Mutating a minibinder against an intein N-terminal splicing region

The target was the intein N-terminal splicing region from Alphaproteobacteria.

Target sequence: MMRSWPVIAAMFLALGGLSAVAGYEMAPPHPAQWREIAWPFPRDGWPAGRAFRCGAAECGTEVEVYLRPKLGFCNCDSGVADDDEVDRVSDVDMISPRFVPLKAGDVVDVAEMPGRIRAYDIEMPEGKRTAIGIAASHRCDLMAVAAQGGGDAAQVQRATLKFLESREMKTWMTAAMEGR

Starting binder sequence: NDDGGVSEEEYEKAMEKYKKVAKRLYRKIKYYRKELAKNDDEAVEKYRRLRKLDRLFYSLFGKYRMGKITRRELLEKLYPLFEEAEEFLDELE

Backbone model:
């Protein structure tokens, strides 16, 4: 007879609840439609960033967004001057080394930082997908953003930009670019 | 202004070497970036190695600019990277 089972179950529920509350109080906020996920990429000398997933019901297509600051980026005089720099620094090649630009990139502001955005076809194990690369600069620092999703470039880009324009993400990006 | 016992001349010499290595590295990255459209696993691997080296250089400079490492620590980590990068770049020529 398992007389201790209800007590054990209650302890797991309580510990889970306490962990969730503690994790909530320590974690930076983010938009509710997006679920934060573990950074999926191998270490490469830069610190890991933050990664998020949005489902098709909320974002029109499934989309994952990966973003990290690259503080002390040594091209501080040039900023993100052209499409070659977006290709190089936005982290799209961490999603897939086989990425092909769909068109010339555009100028964009991310958290009031000037930058560039570009769309790509990429090869993934499940087939071709769309990726978005964004790089925005402030002084000698870079916010690198990459996204990928199941829809076309316009859908993935729209969902990504809406996510980046949210109050929660702008606040976090601003603090992250200051080293917080 | 924390130089960690490194002279300004030593620092400038390392920066000049970095400029030369970075120029070669960036040229090969652009070359292999164009080769990625081909289904060639060797080109993909070469691109990944070149990109990793580039990221490691920028990460070291970032740590230095943020004051997380000293100038001495920067140079101590840069020179092995210079050697690794130059060896690989020489293999690609």
């Amino acid at each position: 007879m398992m007389r201790s089972w209800p007590v054990i179950a209650a302890m797991f529920l309580a510990l889970g609840g306490l962990s969730a509350v503690a994790g909530y109080e320590m974690a930076p906020p983010h938009p509710a439609q997006w679920r934060e996920i573990a950074w999926p990429f191998p270490r490469d000398g830069w610190p890991a960033g933050r990664a998020f997933r949005c489902g098709a019901a909320e974002c029109g297509t499934e989309v994952e967004v990966y973003l990290r600051p690259k503080l002390g980026f040594c091209n501080c005089d040039s900023g993100v001057a052209d499409d070659d720099e977006v290709d190089r620094v936005s982290d799209v090649d961490m999603i897939s080394p086989r990425f092909v630009p769909l068109k010339a990139g555009d100028v964009v502001d991310v958290a009031e930082m000037p930058g560039r955005i570009r769309a790509y076809d990429i090869e993934m194990p499940e087939g071709k997908r769309t990726a978005i690369g964004i790089a925005a600069s402030h002084r000698c620092d870079l916010m690198a953003v990459a996204a990928q999703g199941g829809g076309d470039a316009a859908q993935v880009q729209r969902a990504t930009l809406k996510f980046l324009e949210s109050r929660e993400m702008k606040t976090w990006m601003t603090a992250a670019m200051e080293g917080r | 202004n924390d130089d960690g016992g490194v002279s300004e001349e030593e620092y400038e010499k390392a920066m000049e070497k970095y400029k030369k290595v970075a120029k070669r590295l960036y040229r090969k990255i652009k070359y292999y970036r164009k080769e990625l459209a081909k289904n060639d696993d060797e080109a993909v691997e070469k691109y990944r190695r070149l990109r990793k080296l580039d990221r490691l250089f920028y990460s070291l400079f970032g740590k230095y600019r943020m004051g997380k490492i000293t100038r001495r620590e920067l140079l101590e980590k840069l020179y092995p990277l210079f050697e690794e990068a130059e060896e690989f770049l020489d293999e690609l020529e």

All structures and binding effects here were computed from a model's assessment of the interface, and none was measured.

1. The first mutant, Y58D, replaced a tyrosine in the binder's second helix that lay against the target's Phe73 and Arg88 and hydrogen bonded to the latter. Predicted affinity after Y58D was greatly improved over the starting design, and this mutant became the current lead. Asp58 formed a salt bridge with Arg88 and touched the target's Trp46. A charged partner probably suited that arginine better than an aromatic ring did.

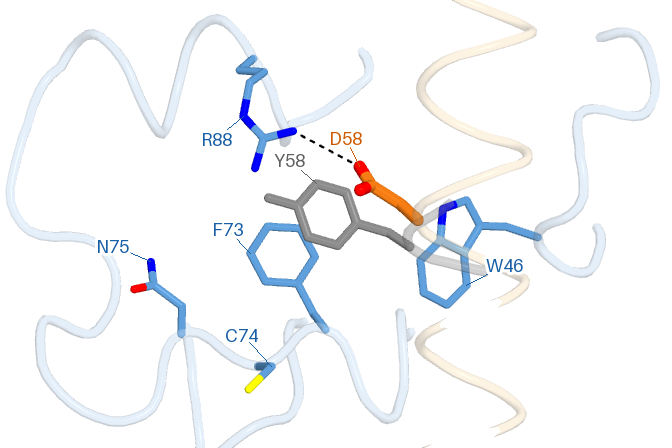
Y58D, with the old side chain in gray, the new one in orange, and target residues including Trp46, Phe73 and Arg88 in blue. Dashes in these pictures mark polar contacts in a single prediction; the description keeps to bonds found in a majority of the models.

2. R51H changed a second-helix arginine that made a salt bridge with the target's Asp93 and a hydrogen bond to its Arg88 backbone. As a result of R51H, computed affinity roughly held, and the current lead stayed. His51 kept the backbone bond and rested against Asp93, hydrogen bonding to it too, so a full positive charge seemed unnecessary here.

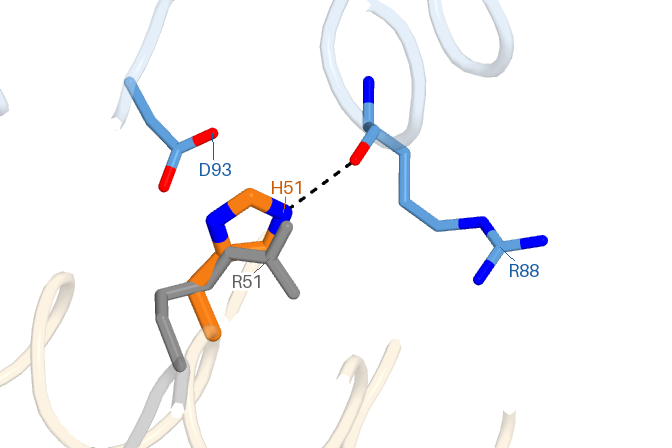
R51H beside target Arg88 and Asp93.

3. R51D reversed the charge of the same arginine, the partner of target Asp93. Under this variant, interaction with the target was predicted to be strongly disfavoured, and it was dropped. Asp51 kept neither of the arginine's bonds, and binder Arg65 lost its hydrogen bond to the target's Gly72 backbone. Repulsion between the new carboxylate and nearby Asp93 was the likely cause.

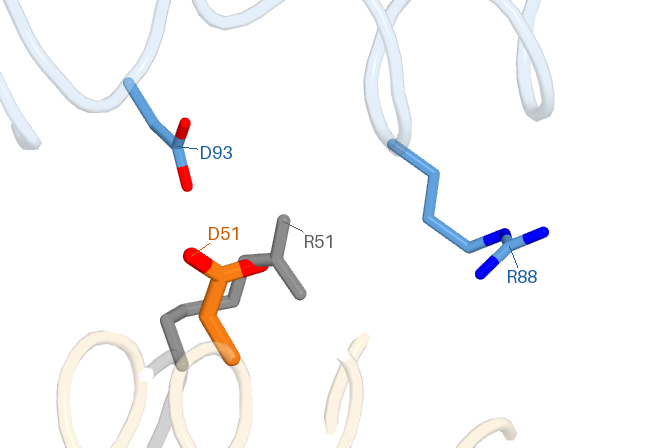
R51D beside target Arg88 and Asp93.

4. Y47R replaced a second-helix tyrosine that touched the target's Asp93 and Pro97 and hydrogen bonded to the aspartate. Modelled affinity after Y47R fell far below that of the current lead. Arg47 bonded to the Pro97 backbone and met target Phe99, while binder Lys30 gained contact with target Asp84. These contacts apparently could not make up for losing an aromatic ring beside a partly nonpolar surface.

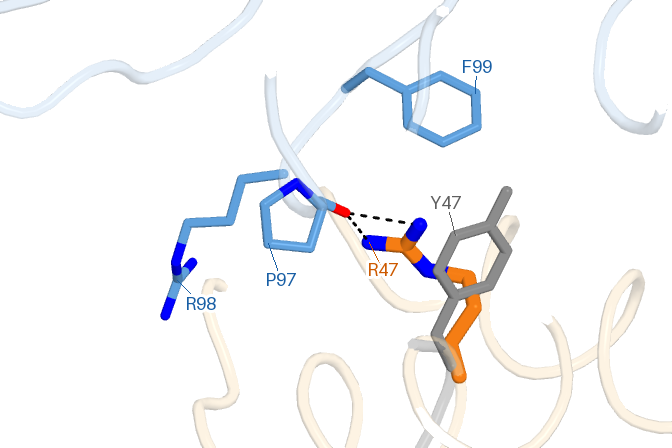
Y47R near target Pro97, Arg98 and Phe99, with the old binder laid onto the new pose.

5. S59Q lengthened a second-helix serine that sat against the target's loop residues Gly45 and Trp46. As a result, predicted affinity decreased sharply, and serine was kept. Gln59 still touched Gly45 and hydrogen bonded to the target's Asp44 backbone, but both it and binder Asp58 were now off Trp46. Binder Met66 also left target Gly72. The longer side chain may have disturbed a close fit, outweighing new contacts from binder Arg33 and Phe61 to target Asp84 and Cys74, respectively.

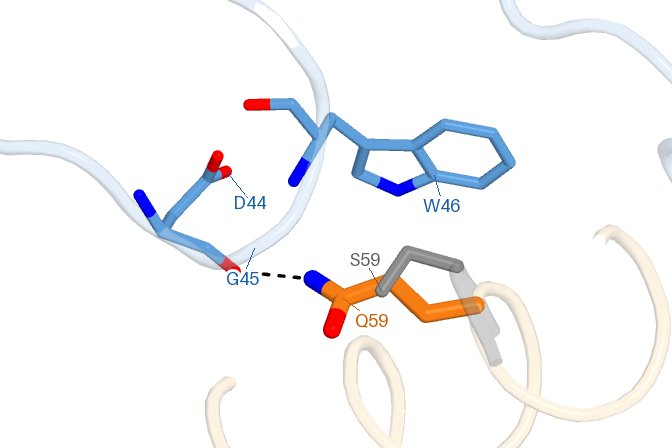
S59Q with target Asp44, Gly45 and Trp46.

6. L56Y enlarged a second-helix leucine that only grazed the target's Asp44 and Gly45. Under L56Y, the computed interaction was essentially unaffected, so the current lead stood. Tyr56 made fuller contact with both residues, but an acidic side chain and a glycine probably offered the ring little hydrophobic surface to bury.

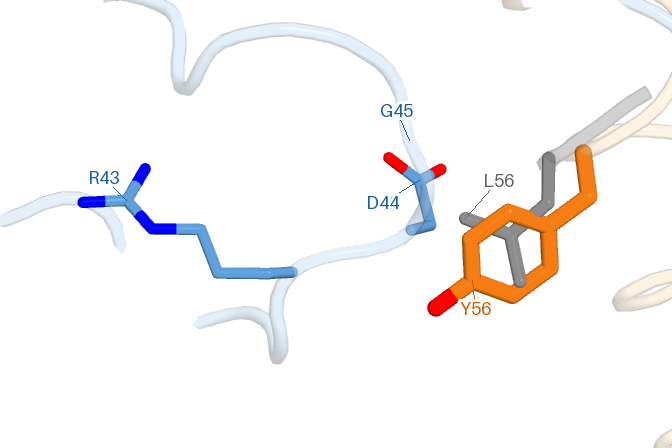
L56Y with target Arg43, Asp44 and Gly45.

7. G62I put a branched side chain on a second-helix glycine that lay just within reach of the target's Trp46, Leu71 and Gly72. Expected affinity after G62I was greatly reduced, and the mutant was set aside. The model could not place this binder with confidence, leaving no reliable contacts to interpret. A lack of room for isoleucine was one plausible explanation.

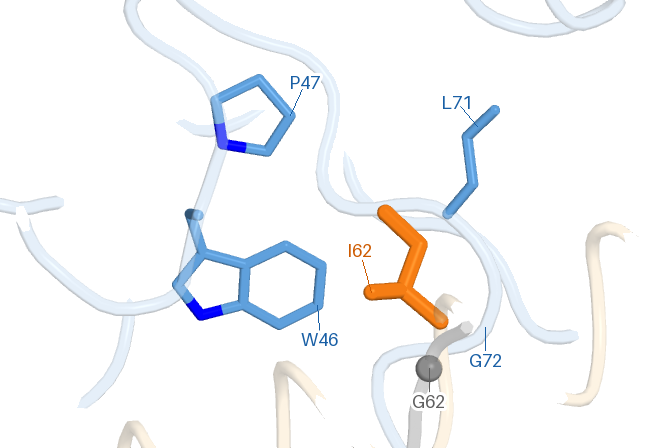
G62I with target Trp46, Pro47, Leu71 and Gly72.

8. G62T gave the same glycine, facing the same target loops, a smaller and more polar branch. As a result of G62T, predicted affinity decreased relative to the current lead, and glycine stayed. Thr62 pressed against the target's Trp46 and Gly72. The milder penalty for threonine than for isoleucine suggested that the helix needed to approach closely here, with added bulk getting in the way.

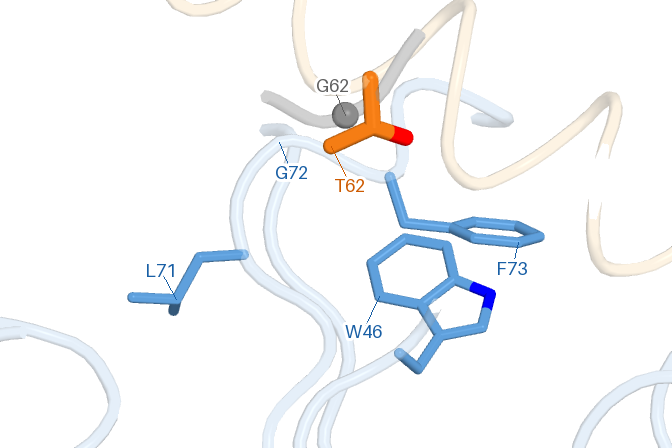
G62T with target Trp46, Leu71, Gly72 and Phe73.

9. R51M substituted an uncharged, flexible chain for the arginine that bonded to the target's Asp93 and Arg88 backbone. Under R51M, interaction with the target was predicted to be favoured, making R51M/Y58D the current lead. Met51 lay along Arg88. Binder Lys30 and Arg33 gained interactions with target Asp84, and binder Leu36 met target Phe99, although binder Tyr47 lost its packing against Asp93. Between two oppositely charged target residues, neutral packing may have served best, with histidine merely matching arginine and aspartate being repelled.

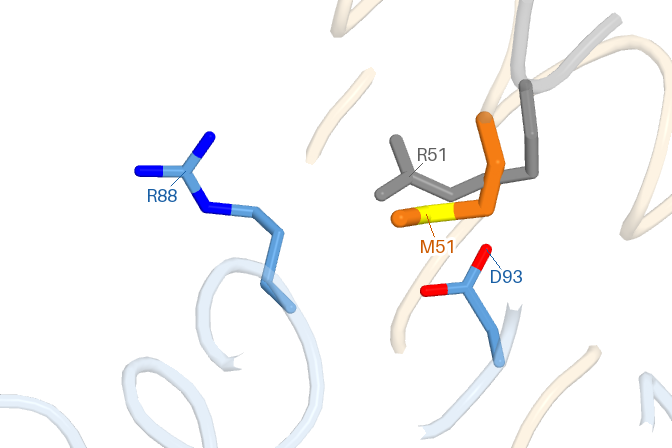
R51M beside target Arg88 and Asp93.

10. K63A trimmed a second-helix lysine that had only marginal contact with the target's Gly45. Computed affinity after K63A was about unchanged, and the mutation was not carried forward. Ala63 had no lasting contact with the target, which suggested that the lysine had contributed little.

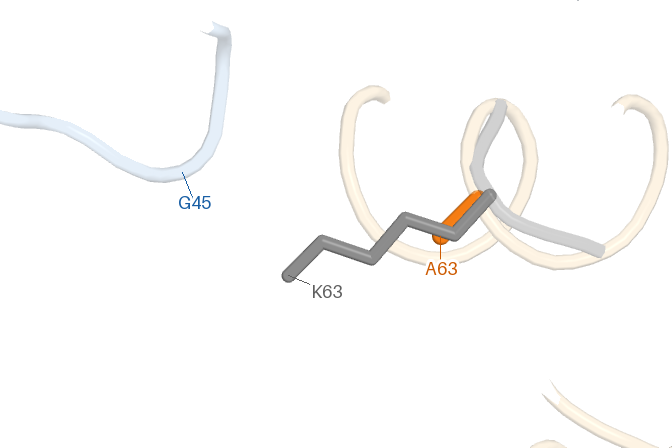
K63A near target Gly45.

11. M66Q placed an amide where a second-helix methionine touched the target's Leu71 and Arg180. As a result of M66Q, modelled affinity held at about the same level, leaving the current lead in place. Gln66 stayed against Leu71 and hydrogen bonded to its backbone, but no longer reached Arg180. The gain and the loss may have cancelled.

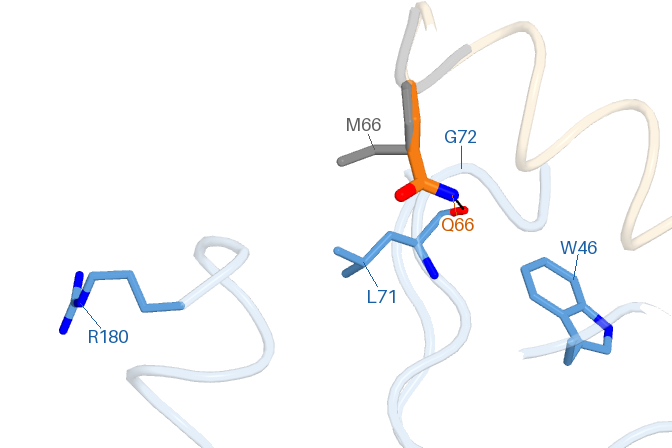
M66Q with target Trp46, Leu71, Gly72 and Arg180.

12. L36V shortened a leucine in the binder's first helix that leaned on the target's Phe99. Under L36V, the predicted interaction was largely unaffected, and leucine was retained. Val36 touched target Arg98 instead, while binder Ala37 came away from target Val100. This looked like an exchange among minor contacts.

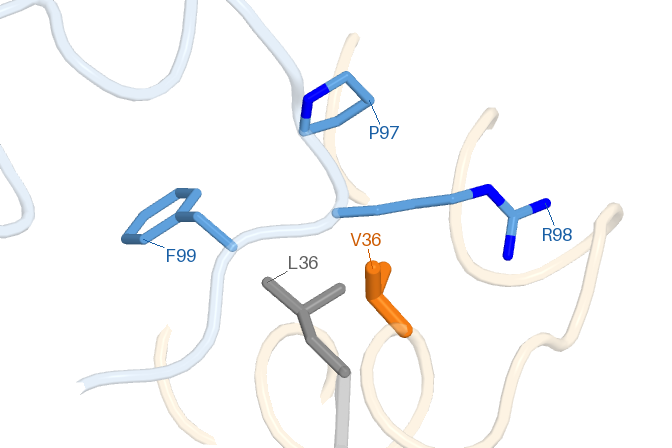
L36V with target Pro97, Arg98 and Phe99.

13. L36R introduced a long, charged side chain at the same position beside target Phe99. Expected affinity after L36R was much the same, so the current lead remained. Arg36 found no steady partner, and packing was lost between binder Lys30 and target Asp84 and between binder Ala37 and target Val100. Together with the valine result, this implied that position 36 carried little of the interface.

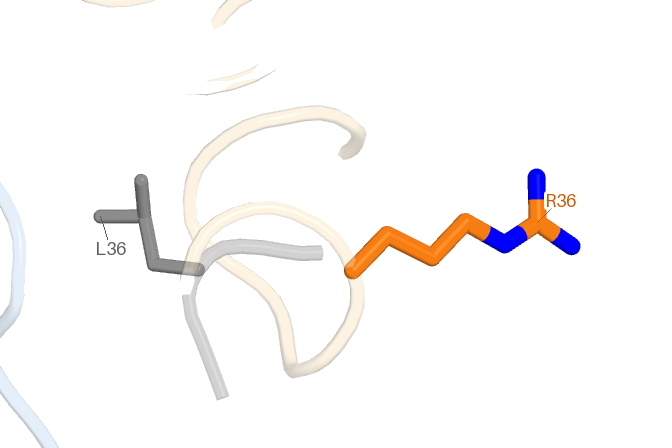
L36R, with the old binder laid onto the new pose and no target residue near enough to draw.

14. M66W put a bulky ring in place of the methionine touching the target's Leu71 and Arg180. As a result of M66W, computed affinity decreased, and the mutant was dropped. Trp66 kept only Leu71. In the first helix, binder Arg33 traded contacts with target Asp84 and Asp87 for ones with Phe99 and Pro101, and binder Ala37 left target Val100. Since the similarly sized glutamine could stand in for methionine, tryptophan's bulk may have shifted how the binder sat.

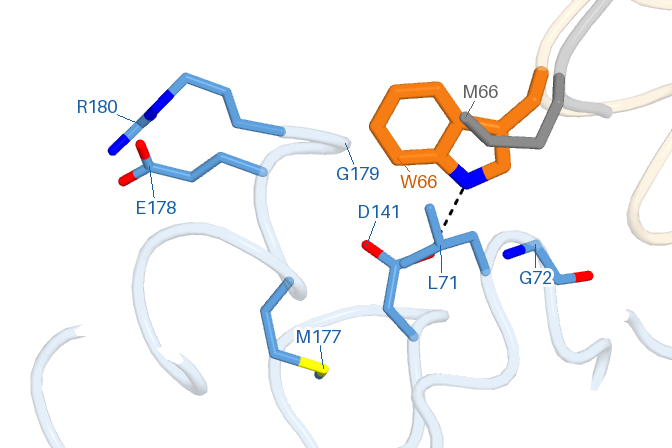
M66W with target residues including Leu71, Gly72, Met177 and Arg180.

15. D41E extended by one carbon the second-helix aspartate that paired with the target's Arg98. Under D41E, the modelled interaction was practically unaffected, and aspartate stayed. Glu41 made the same salt bridge, so charge probably mattered more than reach.

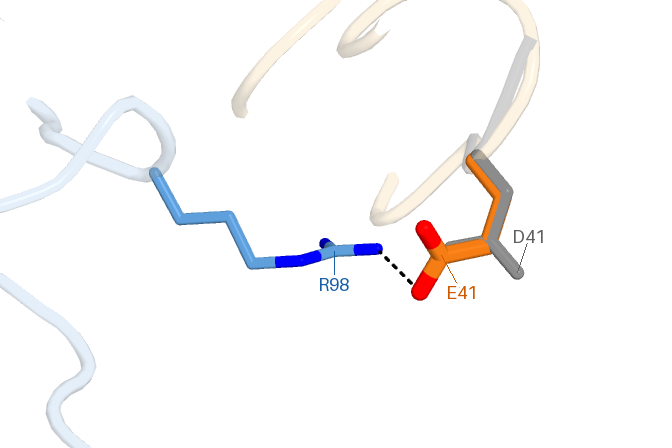
D41E beside target Arg98.

16. Y47F removed the hydroxyl from binder Tyr47, which in the current lead rested on the target's Phe99 and no longer hydrogen bonded to its Asp93. Predicted affinity after Y47F was improved, and the mutation was carried forward. Phe47 stayed against Phe99, and binder Met51 now also touched Asp93. Binder Arg33 gained contact with target Pro101 while losing its salt bridge to target Asp84. Given how arginine had fared here, the ring was probably the useful part, whereas an unpaired hydroxyl may have been costly to bury.

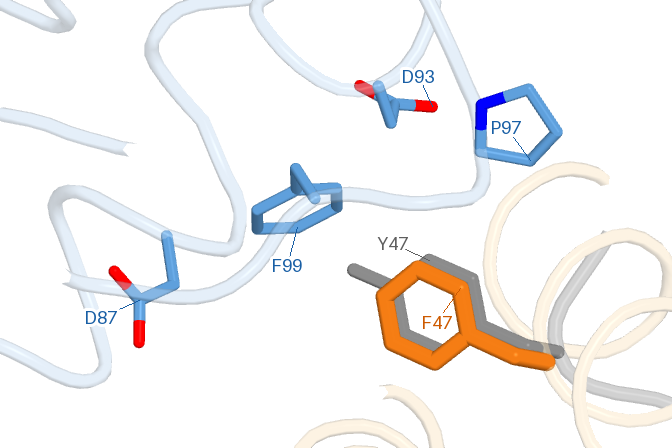
Y47F with target Asp87, Asp93, Pro97 and Phe99.

The best design overall was Y47F/R51M/Y58D, which had a confidently modelled interface and was predicted to bind far better than the starting design.

Final binder sequence: NDDGGVSEEEYEKAMEKYKKVAKRLYRKIKYYRKELAKNDDEAVEKFRRLMKLDRLFDSLFGKYRMGKITRRELLEKLYPLFEEAEEFLDELE

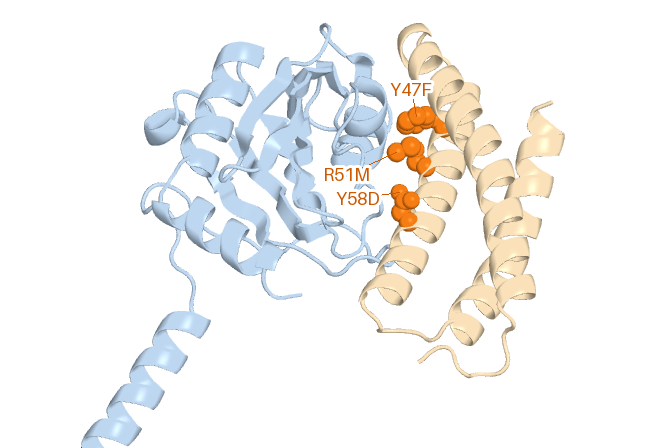
The whole final complex, with the target in pale blue, the binder in pale orange and the side chains of Y47F/R51M/Y58D as orange spheres.

For this target, the predictions favoured a binder whose second helix surrounded the target's Arg88, with acidic side chains at binder positions 54 and 58 and a neutral, flexible methionine at 51. They also favoured a plain aromatic ring at 47 against target Phe99, and small residues, serine at 59 and glycine at 62, facing the target loops around Trp46 and Gly72. Either acid served at 41 opposite target Arg98, and methionine or glutamine served at 66. Binder Arg55 bridged the target's Asp44, Asp91 and Asp93, and binder Tyr26, Lys30 and Arg33 added polar contacts from the first helix, but these residues, like Asp54, were never varied.

Binder positions 36, 56 and 63 made little predicted difference with the substitutions tried. The changes to avoid, by the same predictions, were a negative charge at 51, arginine in place of the ring at 47, added bulk at 59 or 62, and tryptophan at 66.